# Mutating an antibody Fv against a putative pyridoxamine 5'-phosphate oxidase domain

The target was a pyridoxamine 5'-phosphate oxidase putative domain-containing protein from Nitrospirota.

Target (residues written without a prefix): MIPPSIVELLQTGVSVVVGTRDAALMPECTRAWGIQVGKDRASVTIFLTEAISQQTLRNLKDNGRIAVSCTRPTDHVACQVKGIVRKIRSATKREAEHSRVWHREFAGELVAIGVPAALCEAWITEPALAVEIDVTEVYHQTPGPGTGERV

Starting Fv (heavy chain H: and light chain L:, each numbered sequentially): VH: QVHLVQSGSELKKPGASVKVSCKASGYKSIIPYIKWVRQAPGQGLEWMGWIITDTGEPAYAQGFTGRFVFSLDTSVDTAFLEISSLKTEDTGIYYCATKYYPDDDDDDNYDNSKDVWGRGTLVTVSS VL: QSVLTQPPSASGTPGQSVNISCSGSSSIMRYRAMYWYQQLPGTAPKLLIYRNNLRESGVPDRFSGSKSDTSASLAISGLRSEDEADYYCATRLHSLRQYLFGGGTKLTVL

Co-folded model of the target and the binder:
Amino acid sequence: MIPPSIVELLQTGVSVVVGTRDAALMPECTRAWGIQVGKDRASVTIFLTEAISQQTLRNLKDNGRIAVSCTRPTDHVACQVKGIVRKIRSATKREAEHSRVWHREFAGELVAIGVPAALCEAWITEPALAVEIDVTEVYHQTPGPGTGERV
Amino acid sequence: QVHLVQSGSELKKPGASVKVSCKASGYKSIIPYIKWVRQAPGQGLEWMGWIITDTGEPAYAQGFTGRFVFSLDTSVDTAFLEISSLKTEDTGIYYCATKYYPDDDDDDNYDNSKDVWGRGTLVTVSS
Amino acid sequence: QSVLTQPPSASGTPGQSVNISCSGSSSIMRYRAMYWYQQLPGTAPKLLIYRNNLRESGVPDRFSGSKSDTSASLAISGLRSEDEADYYCATRLHSLRQYLFGGGTKLTVL
């Protein structure tokens, strides 16, 4: 179950990076455009752009295995969530609104550490897919003691 | 339902210390933090900082990094705000607040968390 | 430096609509989500609006929020006498380590 402190982290403008692999164990990495924690604290939903996530989507259809790494840029608090994809669907209007707010907050985090605003605003993502994930493992990834410990 | 129950009013002299408690009645494991907010008489709300409940790590707002200490009872449901070397300008109402994540409502995600505040503790610092 | 500025007061009559504004630096207004709190006399603050325009559970539809890159607004339609309160905008800077409240707007219902 995802602990409360990680639920709170995931409600901020974190970087969301997705790792998958194909049947030959070839890795693929892509960026997601937001994350939401399910109320059971045993699921998350992430948002992908179909146009730039084709290999990731093929990998997920093959084996459903996914790792999601989230990092807050301003203080490096981080986690990793691993799981199995339950469903891939179109994002709802509410989910698209969530992704837009998240994008602004993530951009604000990056600008605060010196990334030019124009680079952050060049990330145009439409249409968005929602990927529902049943969480099997949660890890602390914050640099320091306990990095990589399962929770 | 989660409720935050704060300790009663305090009357102190300058230089003394005070410890305000904030007890979360209800579901321990679903409260991510306790935040503290001050309101001086006739003034607005001033954010003081917070403490993460599962790690016990405090974070203090600018201006609250000296005489103010947040802590938790490790048996869990109670947070504390301690103010040392009290000054008359410390007079005010001190609120604790958190988010509550209900287990069984109709929404599938945490976007519909409930905001929960204590009723406040009046601290009066007077000669 | 980054101060959320609200008018110190606002007023309306029952049944009217009122808007309470909140402004701040462009770095806040462009990137940070806005929250709105109501504080009835003698009570703790209550969250009305989170993430710019989402209503907290139990908050009536007549309360609505909006935000642009330069300002935020709380709108109250169908004003009632029980809406007489102080209203605060708020945001989170960077991480959960820093919050910022506006100075508050006292709403009077005449």
């Amino acid at each position: 179950m995802i602990p409360p402190s990680i639920v709170e982290l995931l409600q901020t403008g974190v970087s969301v990076v997705v790792g998958t692999r194909d049947a030959a164990l070839m890795p693929e990495c892509t960026r997601a455009w937001g994350i939401q924690v399910g109320k059971d604290r045993a699921s998350v939903t992430i948002f992908l752009t179909e146009a730039i996530s084709q290999q990731t989507l093929r990998n997920l259809k093959d084996n459903g295995r996914i790792a999601v790494s989230c990092t807050r840029p301003t203080d490096h608090v981080a986690c990793q969530v691993k799981g199995i994809v339950r469903k891939i669907r179109s994002a709802t209007k509410r989910e698209a609104e969530h992704s837009r707010v998240w994008h602004r907050e993530f951009a604000g985090e990056l600008v605060a550490i010196g990334v030019p605003a124009a680079l952050c605003e060049a990330w145009i993502t439409e249409p968005a897919l929602a990927v529902e994930i049943d969480v099997t493992e949660v890890y602390h990834q914050t640099p320091g003691p306990g990095t990589g410990e399962r929770v | 339902q989660v409720h935050l129950v704060q300790s009663g009013s305090e009357l102190k002299k300058p230089g003394a210390s005070v410890k305000v408690s904030c007890k979360a009645s209800g579901y321990k494991s679903i409260i991510p933090y306790i935040k503290w907010v001050r309101q001086a008489p006739g003034q607005g709300l001033e954010w003081m900082g917070w403490i993460i409940t599962d790690t016990g790590e405090p974070a203090y707002a600018q201006g609250f990094t000296g005489r103010f200490v947040f802590s938790l009872d490790t048996s869990v449901d109670t947070a504390f705000l301690e103010i040392s070397s009290l000054k008359t300008e410390d007079t005010g109402i001190y609120y604790c607040a958190t988010k509550y994540y209900p287990d069984d409502d109709d929404d599938d995600n945490y976007d519909n968390s409930k905001d929960v505040w204590g009723r406040g503790t009046l601290v009066t610092v007077s000669s | 430096q980054s101060v959320l500025t609200q008018p110190p007061s606002a007023s309306g009559t029952p049944g009217q609509s009122v808007n309470i504004s909140c402004s701040g630096s462009s770095s806040i207004m462009r990137y940070r989500a806005m929250y709105w709190y109501q504080q009835l006399p003698g009570t703790a603050p209550k969250l009305l609006i989170y993430r710019n325009n989402l209503r907290e559970s139990g908050v009536p539809d007549r309360f609505s929020g909006s935000k642009s890159d330069t300002s935020a607004s709380l709108a109250i339609s169908g004003l009632r006498s029980e809406d007489e309160a102080d209203y605060y905008c708020a945001t989170r800077l960077h991480s959960l380590r820093q919050y910022l409240f506006g100075g508050g707007t006292k709403l009077t219902v005449l």

All structures and binding effects here were computed, not measured.

Design 1. L:R30→Y + L:S95→G replaced an arginine that paired with E121 but lay beside the positive R104, and a serine that grazed R72. Modelled with the target, the variant seemed a stronger binder, and it became the parent for further mutations. L:Y30 kept the backbone hydrogen bond to R104 and packed against it, plausibly relieving repulsion, though the glycine may also have contributed.

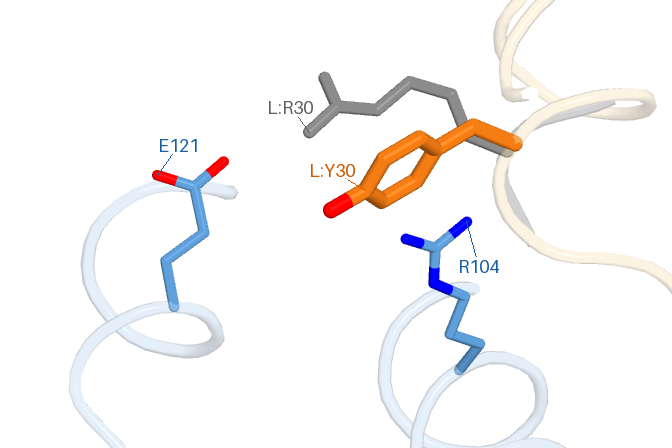
L:R30→Y beside R104 and E121, with the old side chain gray, the new one orange and target residues blue. Dashes in these pictures mark polar contacts in a single prediction; the description keeps to bonds found in a majority of the models.

Design 2. H:P32→K + L:R51→Y + L:H94→L altered residues touching, respectively, E8, H98 and V101, and T74 and E109. Following these mutations, the complex showed impaired predicted binding. H:K32 sat near the like-charged R41, L:Y51 lost the hydrogen bond to H98, and L:L94 moved to T12 and E105. Any of these could have been costly.

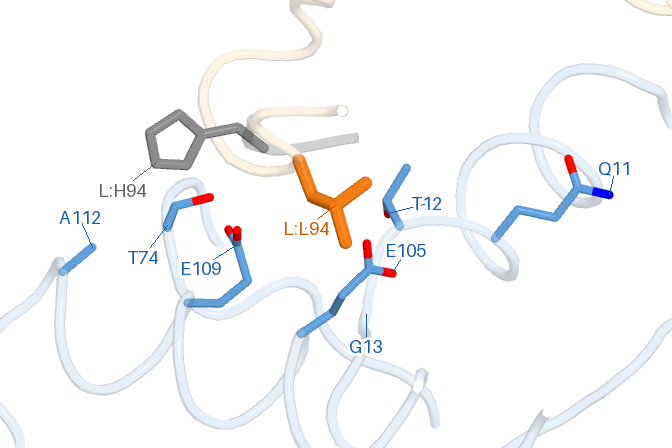
L:H94→L with T12, T74, E105 and E109.

Design 3. L:H94→G + L:G95→S removed the histidine lying against T74 and enlarged a glycine that brushed T12, R72 and E109. The predicted outcome for target engagement was a loss. L:G94 made a backbone hydrogen bond to T74, but the bonds from this position to E109 and from L:Y31 to E105 disappeared, suggesting a less well seated light chain.

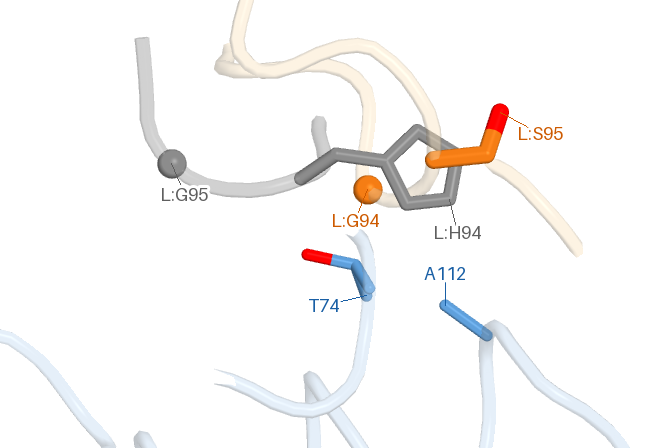
L:H94→G + L:G95→S near T74 and A112, with the parent overlaid on the new pose.

Design 4. H:P32→R + L:H94→F replaced the proline against E8 and the histidine at T74 and E109. The model flagged a possible large loss of affinity. H:R32 packed against P4, V7 and R41, again bringing like charges together, while L:F94 exchanged the histidine's contacts for A112. Both changes were plausible liabilities.

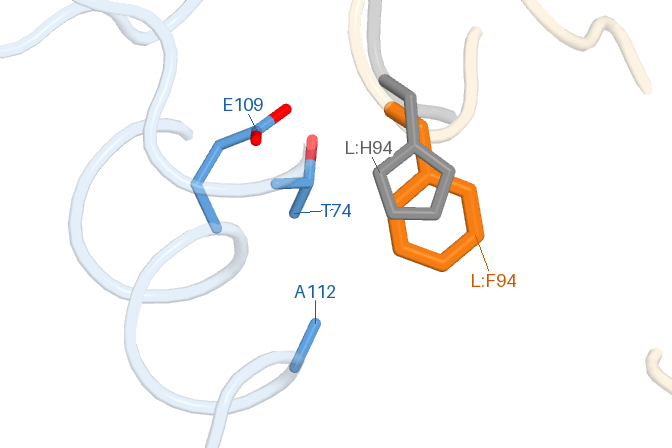
L:H94→F with T74, E109 and A112.

Design 5. H:P32→W + H:D54→R + L:R32→T changed the proline at E8, an aspartate hydrogen-bonded to the side chain and backbone of S5, and an arginine paired with E109. In the model, the combination seemed to hurt binding. The pose shifted and H:W32 covered P4, S5 and E8, but H:R54 and L:T32 found no lasting partners. The added packing apparently could not replace two polar anchors.

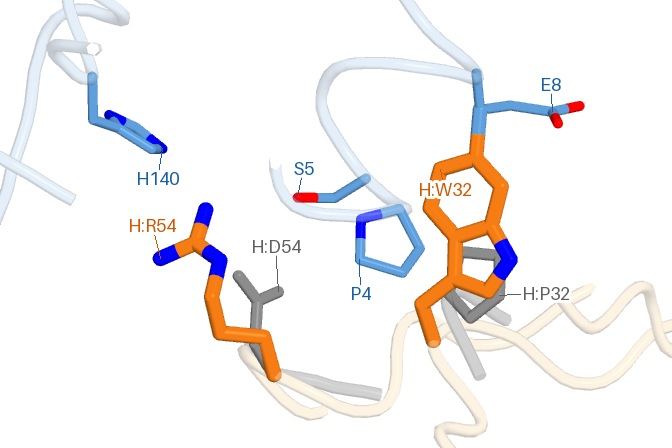
H:D54→R + H:P32→W near P4, S5 and E8, with the parent overlaid on the new pose.

Design 6. L:Y30→N + L:H94→K removed the rings resting on R104 and T74. With these introduced, binding was expected to weaken. L:N30 only skimmed V111, and L:K94 only T74 and D75, so the loss of close packing at both sites was a likely cause.

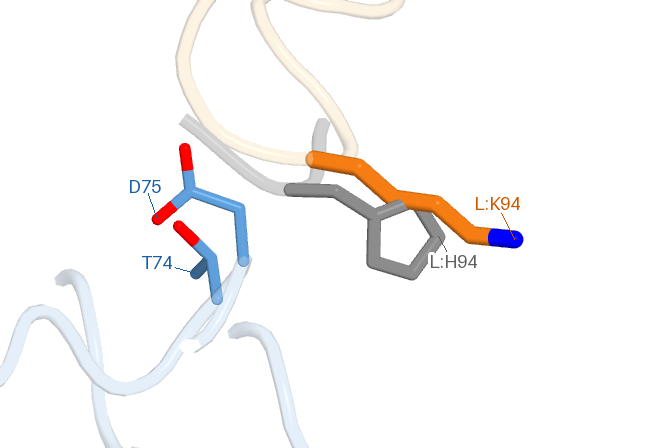
L:H94→K near T74 and D75, with the parent overlaid on the new pose.

Design 7. H:K99→E + L:R32→L replaced a lysine bonded to E8 and Q11 and the arginine paired with E109. The modelled variant appeared to be a much weaker binder. H:E99 scarcely reached Q11, and L:L32 made no stable contact. Two salt bridges vanished while a negative charge arrived near E8, probably a poor match for these acidic patches.

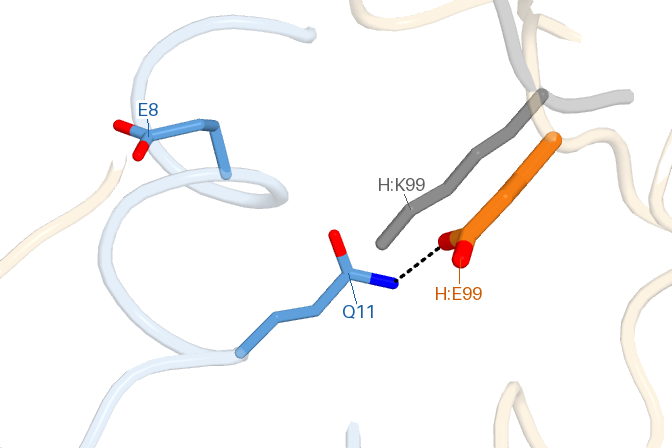
H:K99→E with E8 and Q11.

Design 8. H:T53→S + L:Y30→F + L:G95→R changed the tyrosine on R104 and two marginal contacts, at P4 and around E109. Predicted binding afterwards was essentially unchanged, and the parent was retained. H:S53 lost touch with the target and L:R95 remained peripheral. L:F30 still packed against R104, suggesting that the ring mattered more than its hydroxyl.

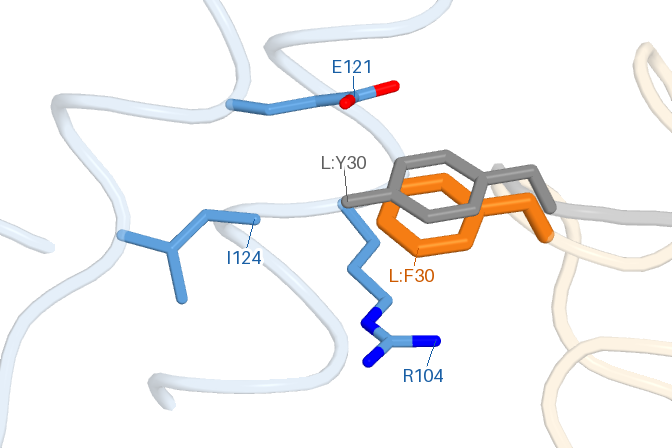
L:Y30→F with R104, E121 and I124.

Design 9. H:N112→E + L:L96→N + L:Y99→W altered a leucine against E8 and two residues without lasting target contacts. The computed outcome was an improvement, and this design became the parent. H:E112 formed a salt bridge with R94 and L:N96 hydrogen-bonded to E8, while L:W99 stayed clear of the target. Giving two charged residues polar partners was a plausible explanation, although no mutation was tested alone.

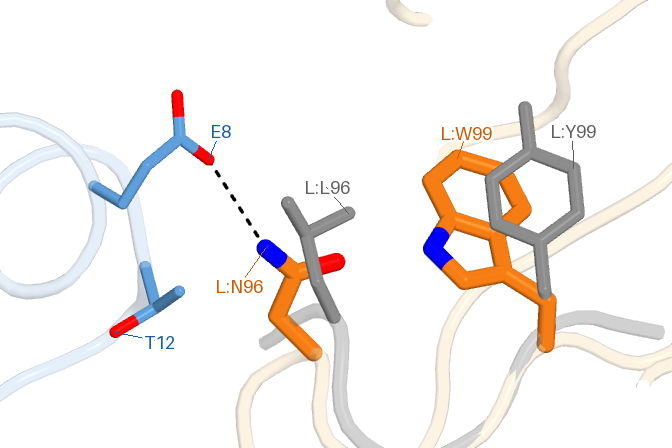
L:L96→N + L:Y99→W with E8 and T12.

Design 10. H:K28→G + H:I52→Y + L:A33→S changed a lysine away from the interface, an isoleucine against S5, and an alanine grazing V101 and E105. The prediction pointed to a possible affinity loss. H:Y52 still touched S5 and L:S33 gained a hydrogen bond to E105, but the third heavy-chain loop lost bonds to E8, Q11 and Q36. The contacts did not reveal which mutation disturbed it.

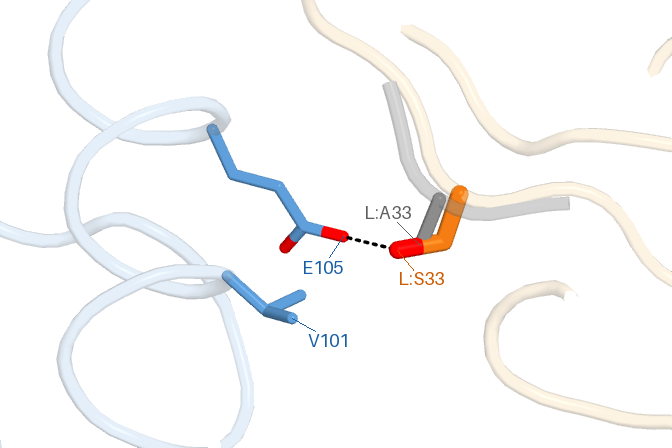
L:A33→S with V101 and E105.

Design 11. H:D54→G + H:Y101→I + L:Y30→W replaced the aspartate at S5, a tyrosine touching V7 and hydrogen-bonded to E8 and Q11, and the tyrosine on R104. Together they seemed to hurt modelled binding. L:W30 preserved the R104 contacts and H:I101 packed against V7 and R41, but H:G54 released S5. The lost heavy-chain hydrogen bonds were the likelier cause.

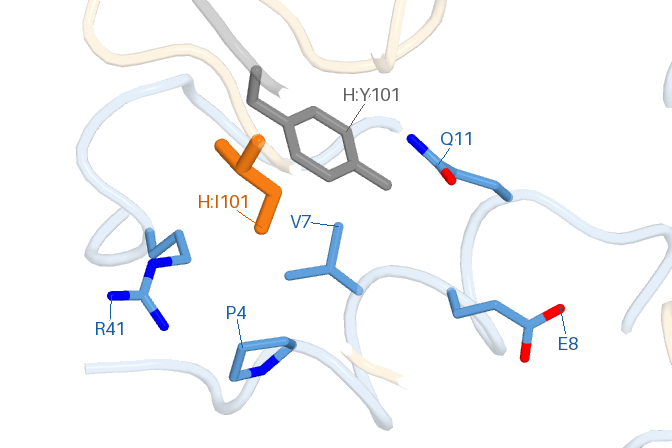
H:Y101→I with V7, E8, Q11 and R41.

Design 12. L:Y30→G + L:H94→G + L:G95→S changed the ring on R104 and two residues whose backbones bonded to E109, with L:G95 also reaching R72. Binding was predicted to weaken once they were introduced. The pose shifted, L:G30 left the target, L:G94 barely reached T74, and L:S95 settled against D75. The light chain had probably lost its grip at both R104 and E109.

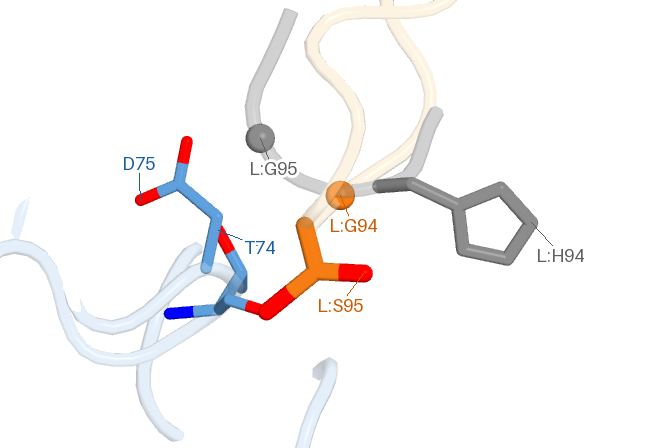
L:G95→S + L:H94→G near T74 and D75, with the parent overlaid on the new pose.

Design 13. L:Y31→W + L:L54→M + L:G95→R altered a tyrosine against R104, A107 and G108, a leucine grazing R94, and the glycine bonded to R72 and E109. In the modelled complex, this variant looked a far weaker binder. L:W31 additionally reached V111 and A117 but lost the backbone bond to E105, L:M54 stayed marginal, and L:R95 disengaged. Because design 8 had tolerated L:R95, suspicion fell on the tryptophan or on the newer parent's different loop contacts.

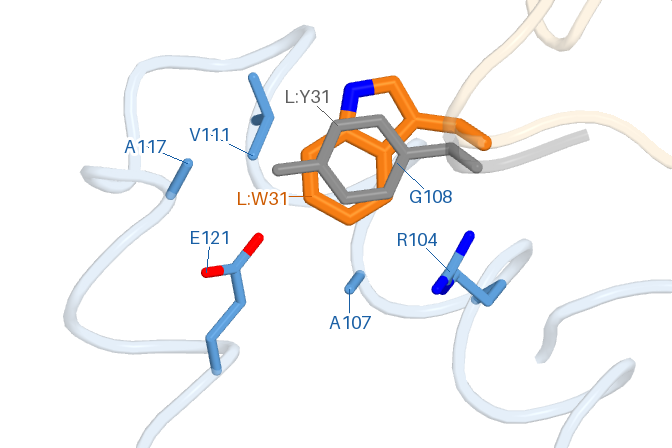
L:Y31→W with R104, A107, G108, V111 and A117.

Design 14. H:Y101→S + H:Y110→L + L:N52→G replaced the tyrosine at V7, E8 and Q11, another spanning V7, V37 to K39 and R41, and an asparagine brushing V101. The complex then showed about the same predicted binding, so the parent stayed. H:S101 touched K39 and L:G52 remained marginal. H:L110 kept most of the packing and the backbone bond to V37, suggesting that this site did not require an aromatic ring.

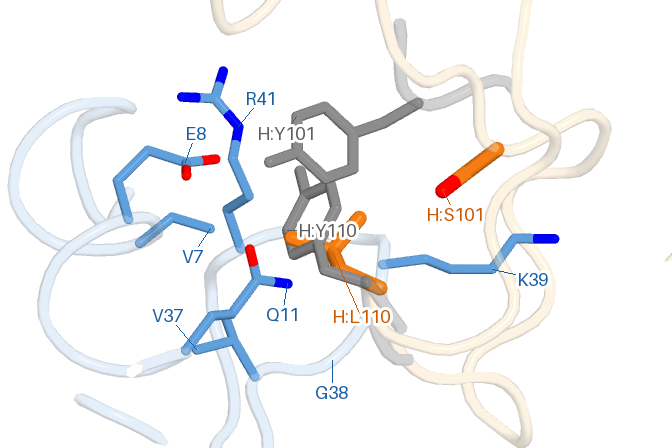
H:Y110→L + H:Y101→S with V7, E8, Q11, V37, K39 and R41.

Design 15. H:D54→G + L:N53→E + L:L54→V changed the aspartate at S5 and two residues barely reaching E97 and R94. The expected result for engagement was a loss. H:G54 and L:V54 made no steady contacts, and L:E53 sat near the like-charged E97. Both the missing S5 hydrogen bonds and the new repulsion may have counted.

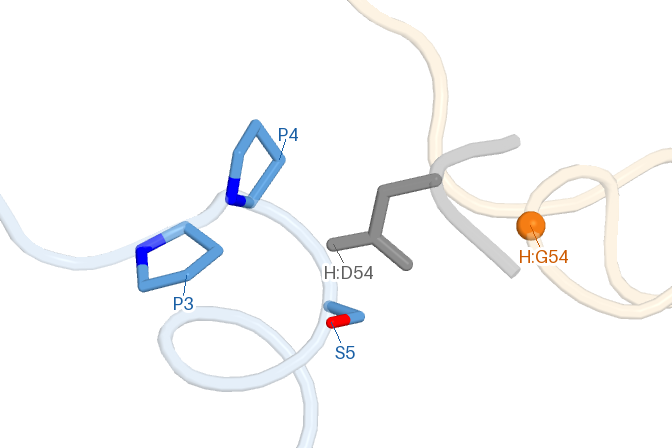
H:D54→G with P3, P4 and S5.

Design 16. L:Y31→R + L:R51→Y + L:N52→L replaced the tyrosine along R104 to G108, the arginine hydrogen-bonded to H98, and the asparagine near V101. The calculation signalled a possible drop in affinity. L:R31 paired with E121 but lay against R104, which L:L52 now touched and L:Y30 abandoned, while L:Y51 retained only V101. The new salt bridge apparently did not offset the repulsion and lost contacts.

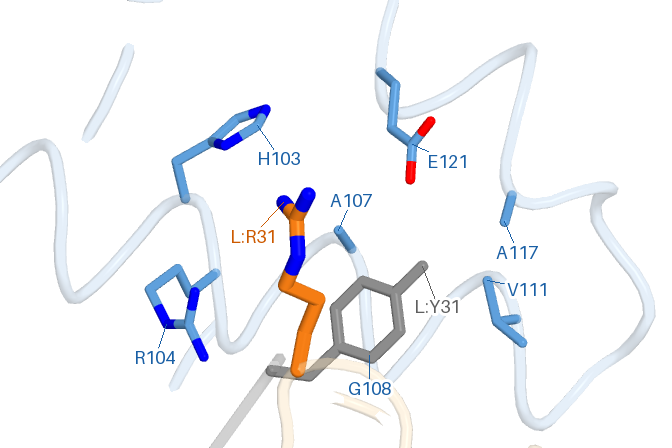
L:Y31→R with R104, A107, G108 and E121.

Design 17. H:P32→L + H:D103→E + L:Q98→G changed the proline against P4 and E8 and two residues with no persistent target contact. The set seemed to help computed binding and was kept. H:L32 packed against P4 and V7, and H:I52 and H:D54 also reached P4, although H:K99 and H:Y101 lost their bonds to E8. A moderate aliphatic side chain plausibly suited this nonpolar patch, but the other two mutations, still out of contact, could have acted indirectly.

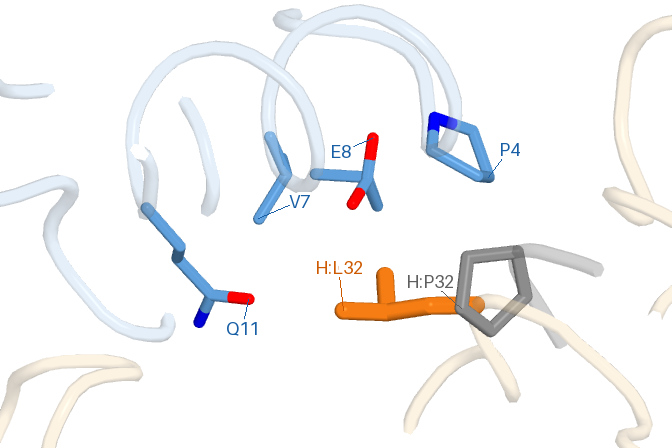
H:P32→L with P4, V7, E8 and Q11.

Design 17 was the best overall, with a confidently modelled interface and far better predicted binding than the starting Fv. It carried the mutations of designs 1, 9 and 17.

Final sequence: VH: QVHLVQSGSELKKPGASVKVSCKASGYKSIILYIKWVRQAPGQGLEWMGWIITDTGEPAYAQGFTGRFVFSLDTSVDTAFLEISSLKTEDTGIYYCATKYYPEDDDDDNYDESKDVWGRGTLVTVSS VL: QSVLTQPPSASGTPGQSVNISCSGSSSIMYYRAMYWYQQLPGTAPKLLIYRNNLRESGVPDRFSGSKSDTSASLAISGLRSEDEADYYCATRLHGNRGWLFGGGTKLTVL

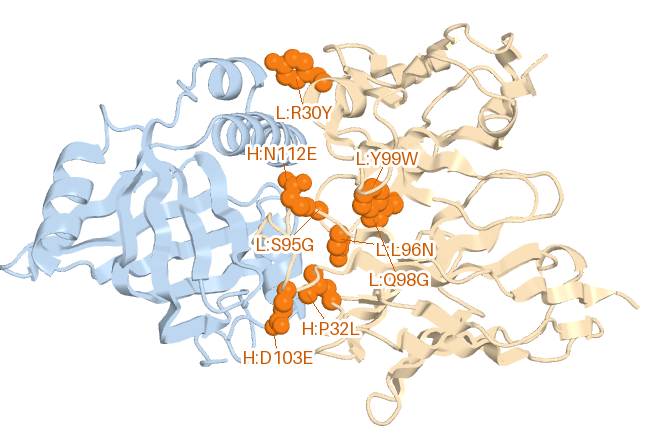
The final complex, with the target pale blue, the binder pale orange and side chains differing from the start as orange spheres.

Because mutations always came in groups, the preferences of single positions remained inferences. On the heavy chain, the predictions favored aspartate at H:54 for hydrogen bonds to S5, leucine at H:32 against P4 and V7, and a sizeable hydrophobic residue at H:110 whose backbone paired with V37. E8 consistently had a polar or basic partner in the retained parents, finally L:R92.

On the light chain, they favored tyrosine or phenylalanine at L:30 against R104, tyrosine at L:31 along R104 to G108, arginine at L:32 for E105 or E109, and arginine at L:51 for H98. Histidine at L:94 and glycine at L:95 suited the surface around E109, and every design that replaced that histidine was predicted to bind worse. The predictions argued against adding positive charge beside R41 or R104, adding negative charge beside E8 or E97, and trading established hydrogen bonds for extra bulk.